The target is a bacterial YdhG-like domain-containing protein: MQYDVKTPDEYLQKIEDDWRRTSLLQLRALILAAAPDVVESIHYKMLGYALDGDFVFHLNAQRNYVSLYAGDAARIDPEGALLKGLSVGKGCVRFSKSKSVTDSRIVEFIERAVVLKRQGIDFSC

The starting binder is a 115-residue nanobody (VHH): QLQLVESGGGLVQAGGSMRLSCAASRNIEYMIVGWHRQAPGKQRELVAKILLSRTEYADSVKGRFTISRDNTKNTVYLQMNSLKVEDTAVYYCAAAEAYGALIYWGQGTQVTVSS

Backbone model:
């Protein structure tokens, strides 16, 4: 879904108060904890997270899932161990209603992506 | 603005148990919340912290202390078991947004462990 908003606060106000808001806020908290210096903005009508002007993540609530966009998952998680059991699309990881953010290893995936980005490693799709 | 109020401190014998509570004036579900302590003549040190379901403990308390939260009550707990005299300190609750540098502190609660 696309939200017609200009700021992250507006985005967070527009999300339906259901499981998607819970999952999105959990992922957001993990991103912000992993990269306290990240700049949060609206980019591509999603929540965008940039380090030194370069986007590392996008985060969006959709009709049937919450999507974390981080680029090429194989460069971040080459063994596939961190994303095991999750739905992985091109450049994104999807959390459906049945997939718990806090019971997954997505936090380690997020942390590894931040480390790689600070090292200048390109994992764009 | 966030207010944090600690309770549950007091005097306890070594080997005993005590639970500290930290009540927040608003929702703290997505914040980093932790317990710090300051013994006389020492600097304040992290004891435990929690973000969502992730917990982290100082080596000196691992296996003895447990941090937990009840988001319906905006409350974070520190269960302290197998208490030692060296656990004697003022214990402070702290909360920070996962983003930003601002840390909110409680007033502190005294824990005294007697032999």
């Amino acid at each position: 879904m696309q939200y017609d908003v200009k700021t992250p606060d507006e985005y967070l106000q527009k999300i339906e108060d259901d499981w998607r808001r819970t999952s999105l806020l959990q992922l957001r908290a993990l991103i912000l904890a992993a990269a306290p210096d990240v700049v949060e903005s609206i980019h591509y009508k999603m929540l965008g997270y940039a380090l030194d002007g370069d986007f590392v993540f996008h985060l969006n609530a959709q009709r049937n899932y919450v999507s974390l966009y981080a680029g090429d998952a194989a460069r971040i998680d080459p063994e596939g161990a961190l994303l095991k059991g999750l739905s992985v699309g091109k450049g994104c990881v999807r959390f459906s209603k049945s997939k718990s953010v806090t019971d997954s290893r997505i936090v380690e995936f997020i942390e590894r992506a931040v480390v790689l980005k600070r090292q200048g490693i390109d994992f764009s799709c | 603005q966030l207010q944090l109020v600690e309770s549950g401190g007091g005097l306890v014998q070594a080997g005993g148990s005590m639970r500290l509570s930290c009540a927040a004036s608003r929702n703290i579900e997505y914040m980093i919340v932790g317990w710090h302590r300051q013994a006389p003549g020492k600097q304040r040190e992290l004891v435990a912290k929690i973000l969502l379901s992730r917990t982290e403990y100082a080596d000196s308390v691992k296996g003895r202390f447990t941090i937990s939260r009840d988001n319906t009550k905006n409350t974070v707990y520190l269960q302290m078991n197998s208490l030692k005299v060296e656990d004697t300190a003022v214990y402070y609750c702290a909360a920070a947004e996962a983003y930003g540098a601002l840390i909110y502190w409680g007033q502190g609660t005294q824990v005294t462990v007697s032999s």

The site combines a helical stretch of the target from T22 to A33, a loop carrying T102, and the helix residues V107 and E111. The binder meets the first stretch with Y30 in CDR1, L51 and L52 in CDR2, and A98 and Y99 in CDR3. Its L52 and S53 reach the target loop, while its R54 lies against target V107 and forms a salt bridge with E111.

All structures and binding effects described here come from computation, and none has been measured experimentally. Numbering is sequential along each chain and follows no antibody scheme. Every mutation is made in the binder and compared with the running best.

## Trial 1: L52V

Q: Binder L52 sits against target Q26, L30 and T102, between helix and loop. What does the shorter valine do?

A: L52V is predicted to be strongly deleterious. The binder can no longer be placed reliably, perhaps because valine lacks the reach to span both parts of the site.

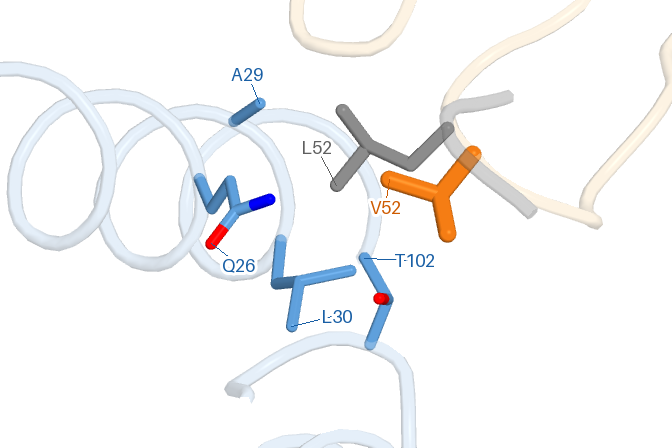
L52V is shown with the old side chain in gray, the new one in orange, and target Q26, A29, L30 and T102 in blue. Dashes in these pictures mark polar contacts in a single prediction; a bond that most other predictions lack is treated as absent in the text.

## Trial 2: Y30W

Q: Binder Y30 rests on L25 and Q26 of the target helix. How does a larger aromatic residue fare?

A: The prediction for Y30W is strongly deleterious. No dependable pose emerges, so crowding by the double ring is only a possible explanation.

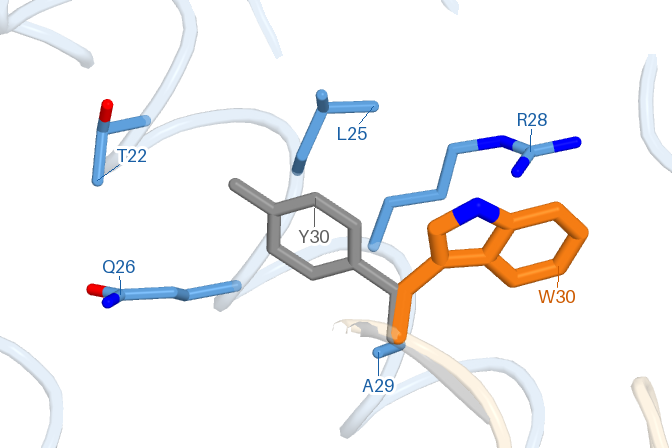
The Y30W variant is laid onto the earlier pose, beside target T22, L25, Q26, R28 and A29.

## Trial 3: S53N

Q: Binder S53 hydrogen-bonds to the backbone of target T102. What follows from asparagine here?

A: S53N is predicted to be beneficial and joins the running best. N53 keeps the hydrogen bond and also packs against T102. Its longer side chain probably fills space beside the loop that serine leaves open.

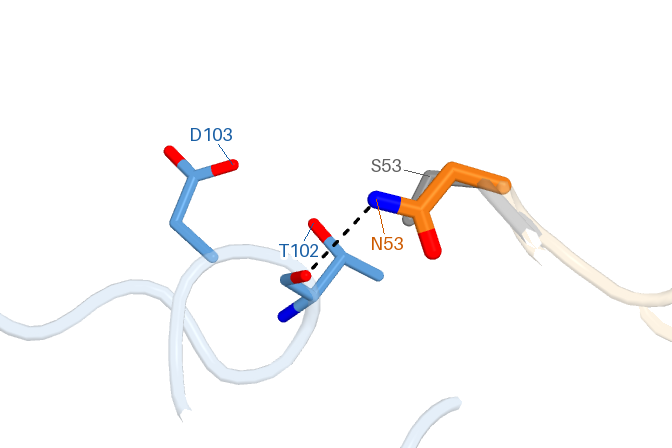
S53N appears beside target T102 and D103.

## Trial 4: Y30W

Q: With N53 in place, binder Y30 still contacts target L25 and Q26. What does tryptophan do in this background?

A: Again, Y30W is predicted to be strongly deleterious. The pose is uncertain once more, suggesting that the gain in CDR2 cannot offset a poor fit in CDR1.

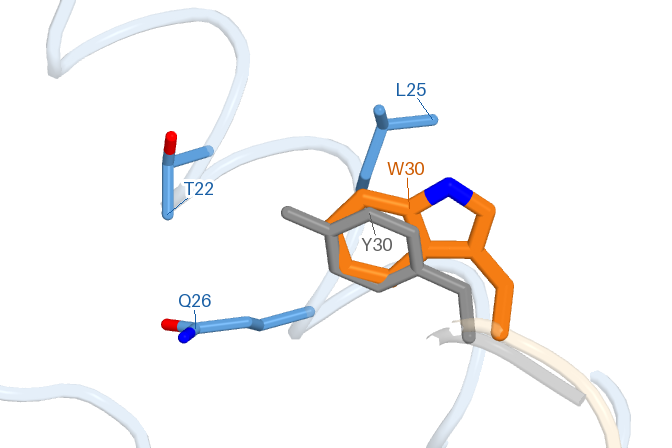
Y30W is drawn with target T22, L25 and Q26.

## Trial 5: Y30V

Q: Y30V puts a small, branched hydrophobic residue where the binder's tyrosine meets target L25 and Q26. What is the effect?

A: A strongly deleterious effect is predicted. V30 touches the same residues, but it probably covers less of their surface than a broad, flat ring does.

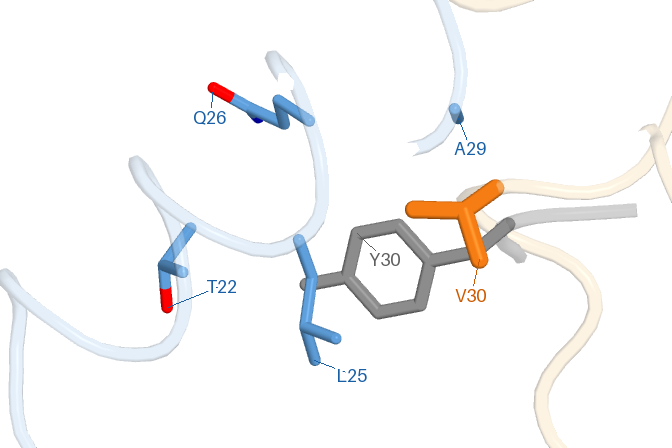
Target T22, L25, Q26 and A29 are shown around Y30V.

## Trial 6: A98P

Q: In the running best, binder A98 leans on target L32. What happens when proline takes this CDR3 position?

A: A98P is predicted to be strongly deleterious. P98 contacts both A29 and L32 of the target, so the contacts do not explain the loss. Proline restricts the backbone and removes its amide hydrogen, which may disturb the shape of CDR3.

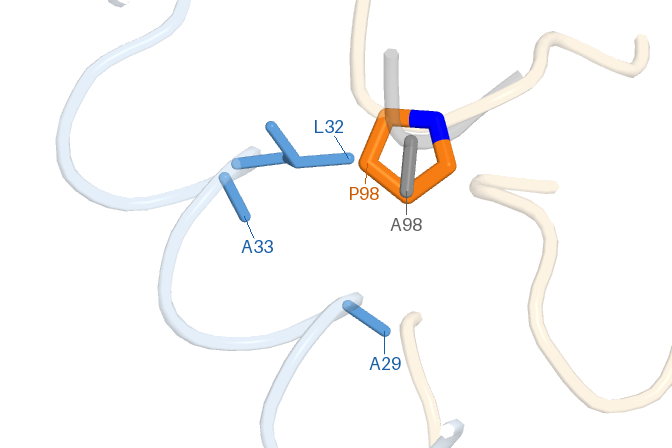
A98P is shown with target A29, L32 and A33.

## Trial 7: Y30M

Q: Y30M exchanges the binder's ring at target L25 and Q26 for a long, flexible side chain. How does it compare?

A: Methionine is predicted to be deleterious. It keeps both neighbors, while binder N53 gains a hydrogen bond to the backbone of target S104 and binder R54 gains packing against target E111. These additions apparently fail to make up for the lost ring.

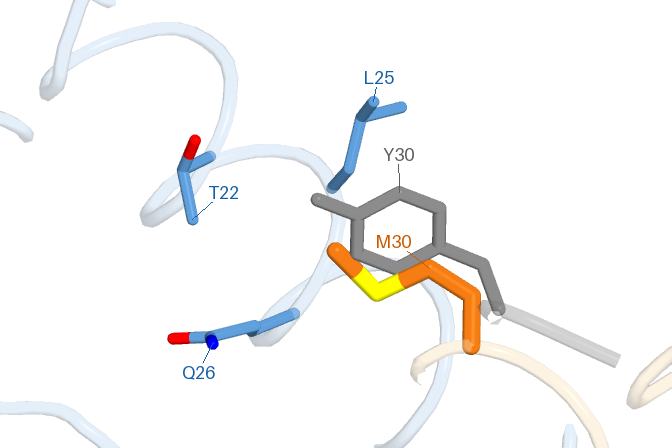
Y30M appears alongside target T22, L25 and Q26.

## Trial 8: Y30G

Q: What if glycine replaces binder Y30, leaving no side chain to face target L25 and Q26?

A: This mutation is predicted to be strongly deleterious, and the modelled complex has no trustworthy arrangement. Lost packing and a more flexible CDR1 could both contribute.

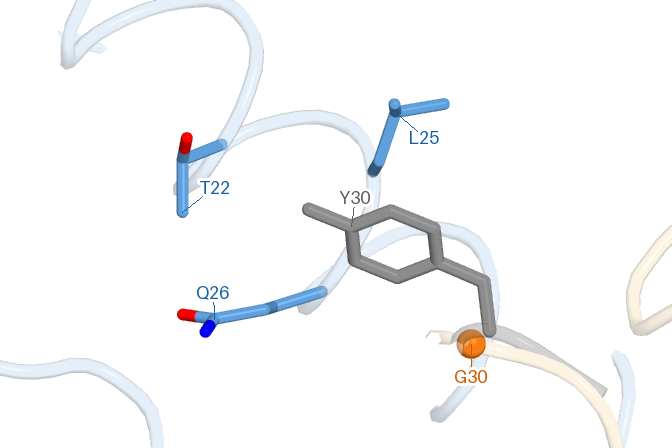
The Y30G variant is superimposed on the earlier pose, with target T22, L25 and Q26.

## Trial 9: Y99G

Q: Binder Y99 in CDR3 lies against target L32. What if this tyrosine becomes glycine?

A: Y99G is predicted to be beneficial, and the running best becomes S53N+Y99G. G99 only grazes target L32 and the loop residue P36, so new packing hardly explains the gain. The tyrosine may be too bulky here, or glycine may let CDR3 settle more comfortably.

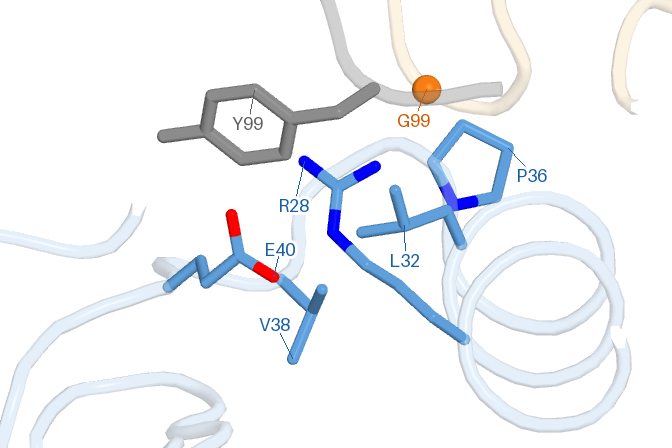
Y99G is drawn among target R28, L32, P36, V38 and E40.

## Trial 10: Y30T

Q: Binder Y30 continues to cover target L25 and Q26. How does threonine, with a hydroxyl on a much shorter side chain, perform?

A: The predicted effect of Y30T is deleterious. T30 touches target L25 and A29, while binder E29 gains a hydrogen bond to target Q26 and binder L51 meets target L30. The interface seems to adjust around the smaller residue without fully replacing tyrosine's contribution.

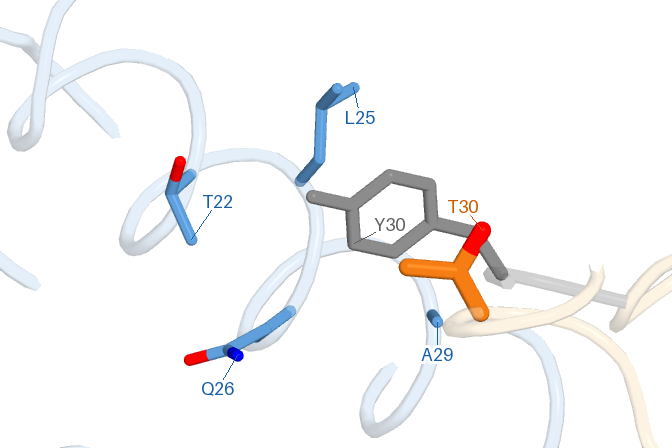
Y30T is shown beside target T22, L25, Q26 and A29.

## Trial 11: N53G

Q: Binder N53 packs against target T102 and hydrogen-bonds to its backbone. What does glycine do here?

A: N53G is predicted to be strongly deleterious. G53 makes no lasting contact with the target. Since serine and asparagine both supply the hydrogen bond, a polar side chain probably helps hold CDR2 to this loop.

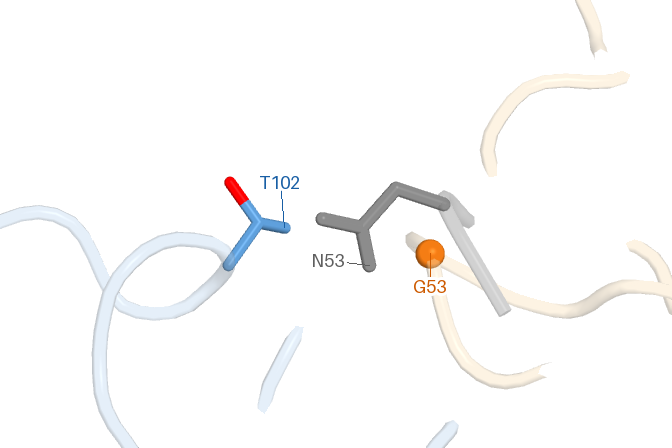
N53G appears next to target T102.

## Trial 12: V33A

Q: Binder V33 in CDR1 has no persistent target contact. What comes of trimming it to alanine?

A: V33A is predicted to be neutral, and the running best keeps valine. Alanine also stays out of steady contact, consistent with a position that contributes little directly to the interface.

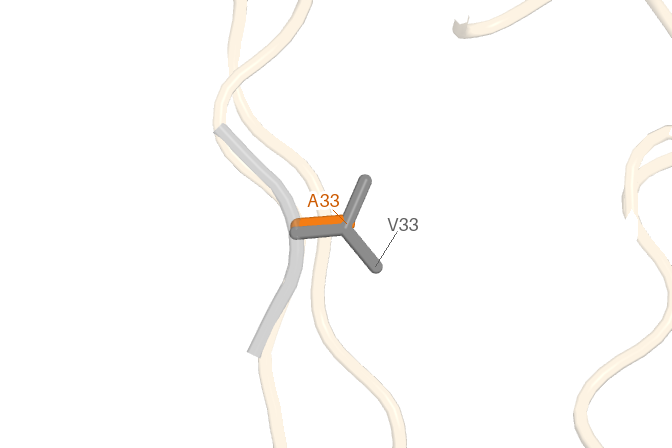
V33A is shown with no target residue near enough to draw.

## Trial 13: L52S

Q: L52S places a small polar residue where the binder's leucine meets target Q26, L30 and T102. How does the design respond?

A: Serine is predicted to be strongly deleterious, leaving the binder's placement unresolved. Together with L52V, this suggests that the position needs leucine's length as well as a nonpolar surface to set against target L30.

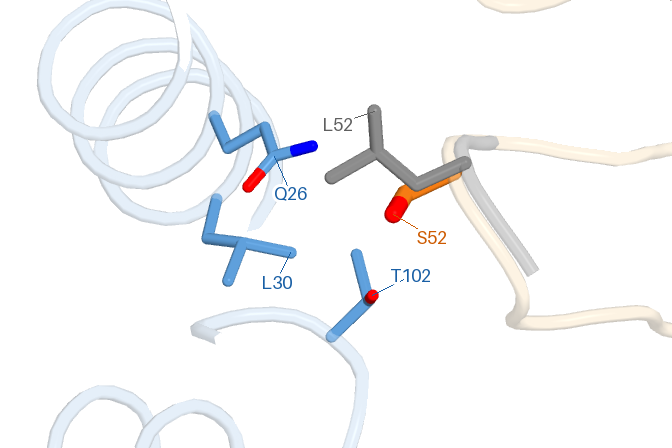
The L52S variant is overlaid on the earlier pose, with target Q26, L30 and T102.

## Trial 14: Y30H

Q: Histidine offers a smaller, more polar ring than binder Y30. What does it do at target L25 and Q26?

A: Y30H is predicted to be strongly deleterious. H30 retains both contacts, binder E29 now touches target T22, and binder L52 reaches target V101. The contacts alone do not account for the result, though a polar ring may be a poor partner for target L25.

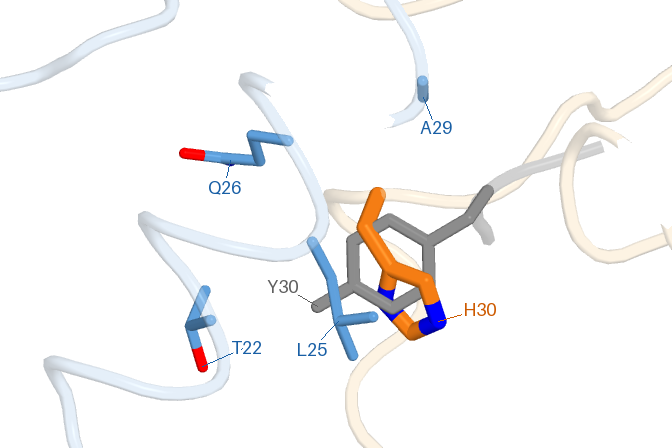
Y30H is drawn with target T22, L25, Q26 and A29.

## Trial 15: A98T

Q: In the current running best, binder A98 rests on target A29. What is the effect of the larger, branched threonine?

A: The prediction is deleterious, although T98 touches both A29 and L32 of the target. As with proline, touching more residues brings no benefit, perhaps because this close approach to the helix suits a compact side chain.

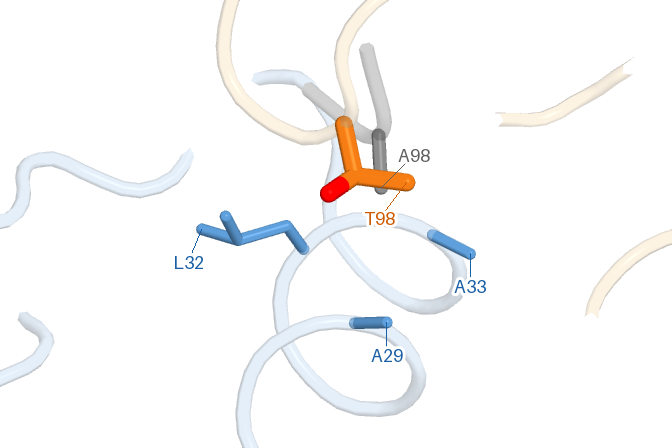
A98T appears with target A29, L32 and A33.

## Trial 16: G99I

Q: Binder G99 only brushes target L32 and P36. What happens with a hydrophobic isoleucine here?

A: G99I is predicted to be strongly deleterious. I99 packs against target P36, but binder A98 loses its contact with target A29. Bulk that branches close to the backbone may push CDR3 away from the helix.

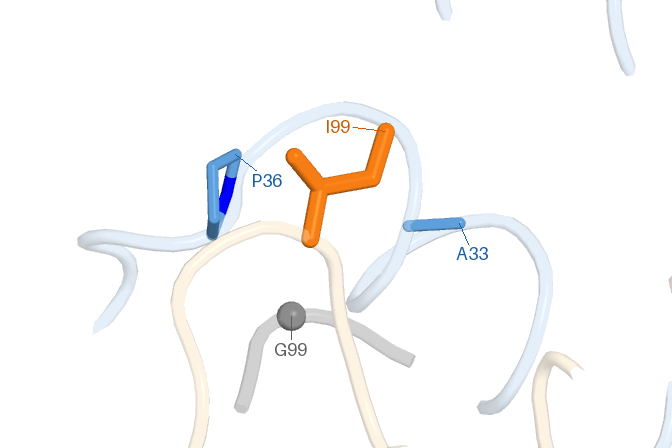
G99I is shown with the old binder laid onto the new pose, near target A33 and P36.

## Trial 17: G99N

Q: G99N adds a short, polar amide where the binder's glycine skims target L32 and P36. How does it fare?

A: Asparagine is predicted to be beneficial, making S53N+Y99G+G99N, or simply S53N+Y99N, the running best. N99 packs against both target residues. It seems large enough to fill the space between helix and loop without the bulk of tyrosine or the early branching of isoleucine.

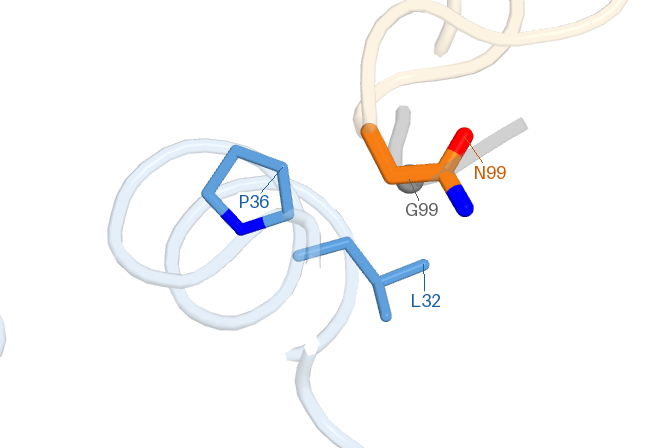
G99N is drawn beside target L32 and P36.

## Trial 18: N99Q

Q: Binder N99 sits against target L32 and P36. What does glutamine, the same amide on a chain one carbon longer, do?

A: A strongly deleterious effect is predicted for N99Q. Q99 keeps target L32 and hydrogen-bonds to the backbone of target V38, but gives up P36. The new bond may not repay the lost packing and the cost of ordering a longer side chain.

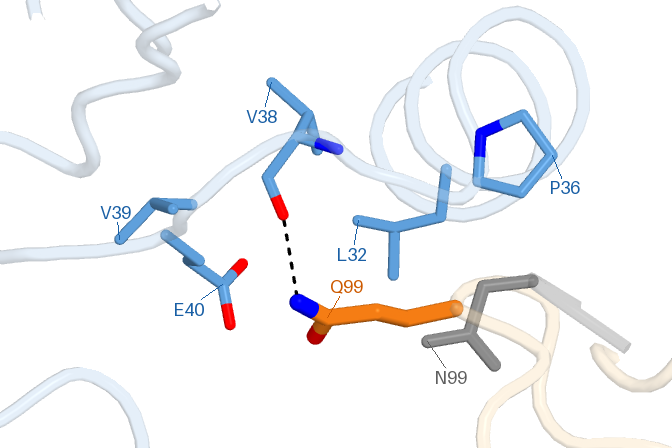
N99Q is shown among target L32, P36, V38, V39 and E40.

## Trial 19: N99R

Q: How does a long, positively charged arginine compare with binder N99 at target L32 and P36?

A: N99R is predicted to be strongly deleterious. Like glutamine, R99 contacts target L32 and bonds to the V38 backbone while losing P36. The shared pattern points to length, more than charge, as the likely problem.

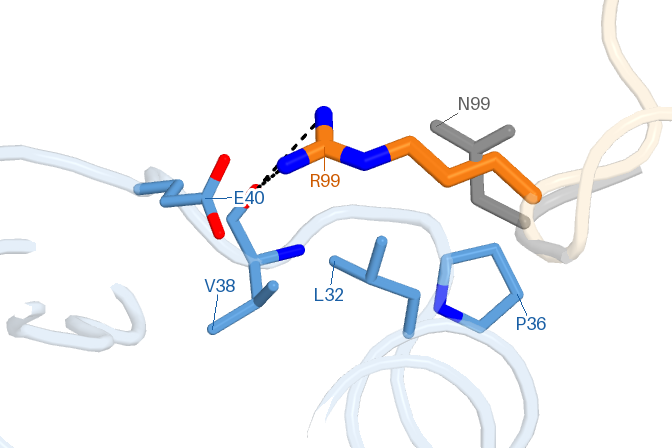
N99R appears with target L32, P36, V38 and E40.

## What this target wants

The overall best is S53N+Y99N, which is predicted to be far better than the start and has a confidently modelled interface: QLQLVESGGGLVQAGGSMRLSCAASRNIEYMIVGWHRQAPGKQRELVAKILLNRTEYADSVKGRFTISRDNTKNTVYLQMNSLKVEDTAVYYCAAAEANGALIYWGQGTQVTVSS

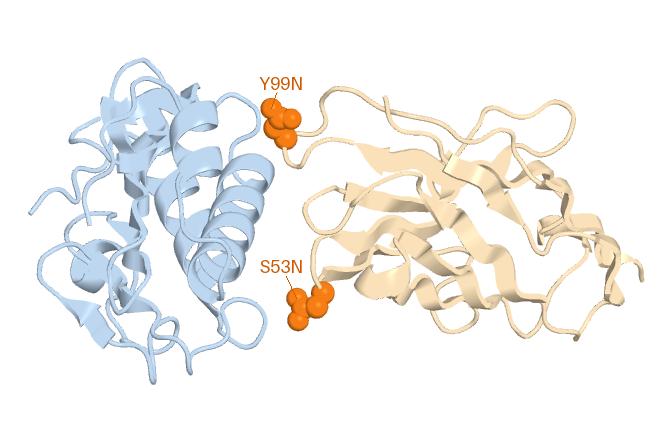
The final complex is shown with the target in pale blue, the binder in pale orange, and the side chains changed by S53N+Y99N as orange spheres.

Along the target helix, the predictions favor tyrosine at binder position 30, covering target L25 and Q26, and leucine at 52, spanning target Q26, L30 and T102. Every replacement tried at these positions is predicted to be deleterious, with methionine and threonine at 30 costing less than the rest.

At the target's T102 loop, they favor asparagine at binder position 53, which combines a backbone hydrogen bond with packing. Binder R54 contacts target V107 and pairs with E111 in both the starting and final models, although no trial tests its importance.

In CDR3, the predictions favor compact residues: alanine at 98 against target A29 and L32, and asparagine at 99 against target L32 and P36. They argue against proline or threonine at 98, bulky or long side chains at 99, shorter ones at 52, and glycine at 30 or 53. An added contact or hydrogen bond is not enough by itself, since several variants gain one and are still predicted to be deleterious.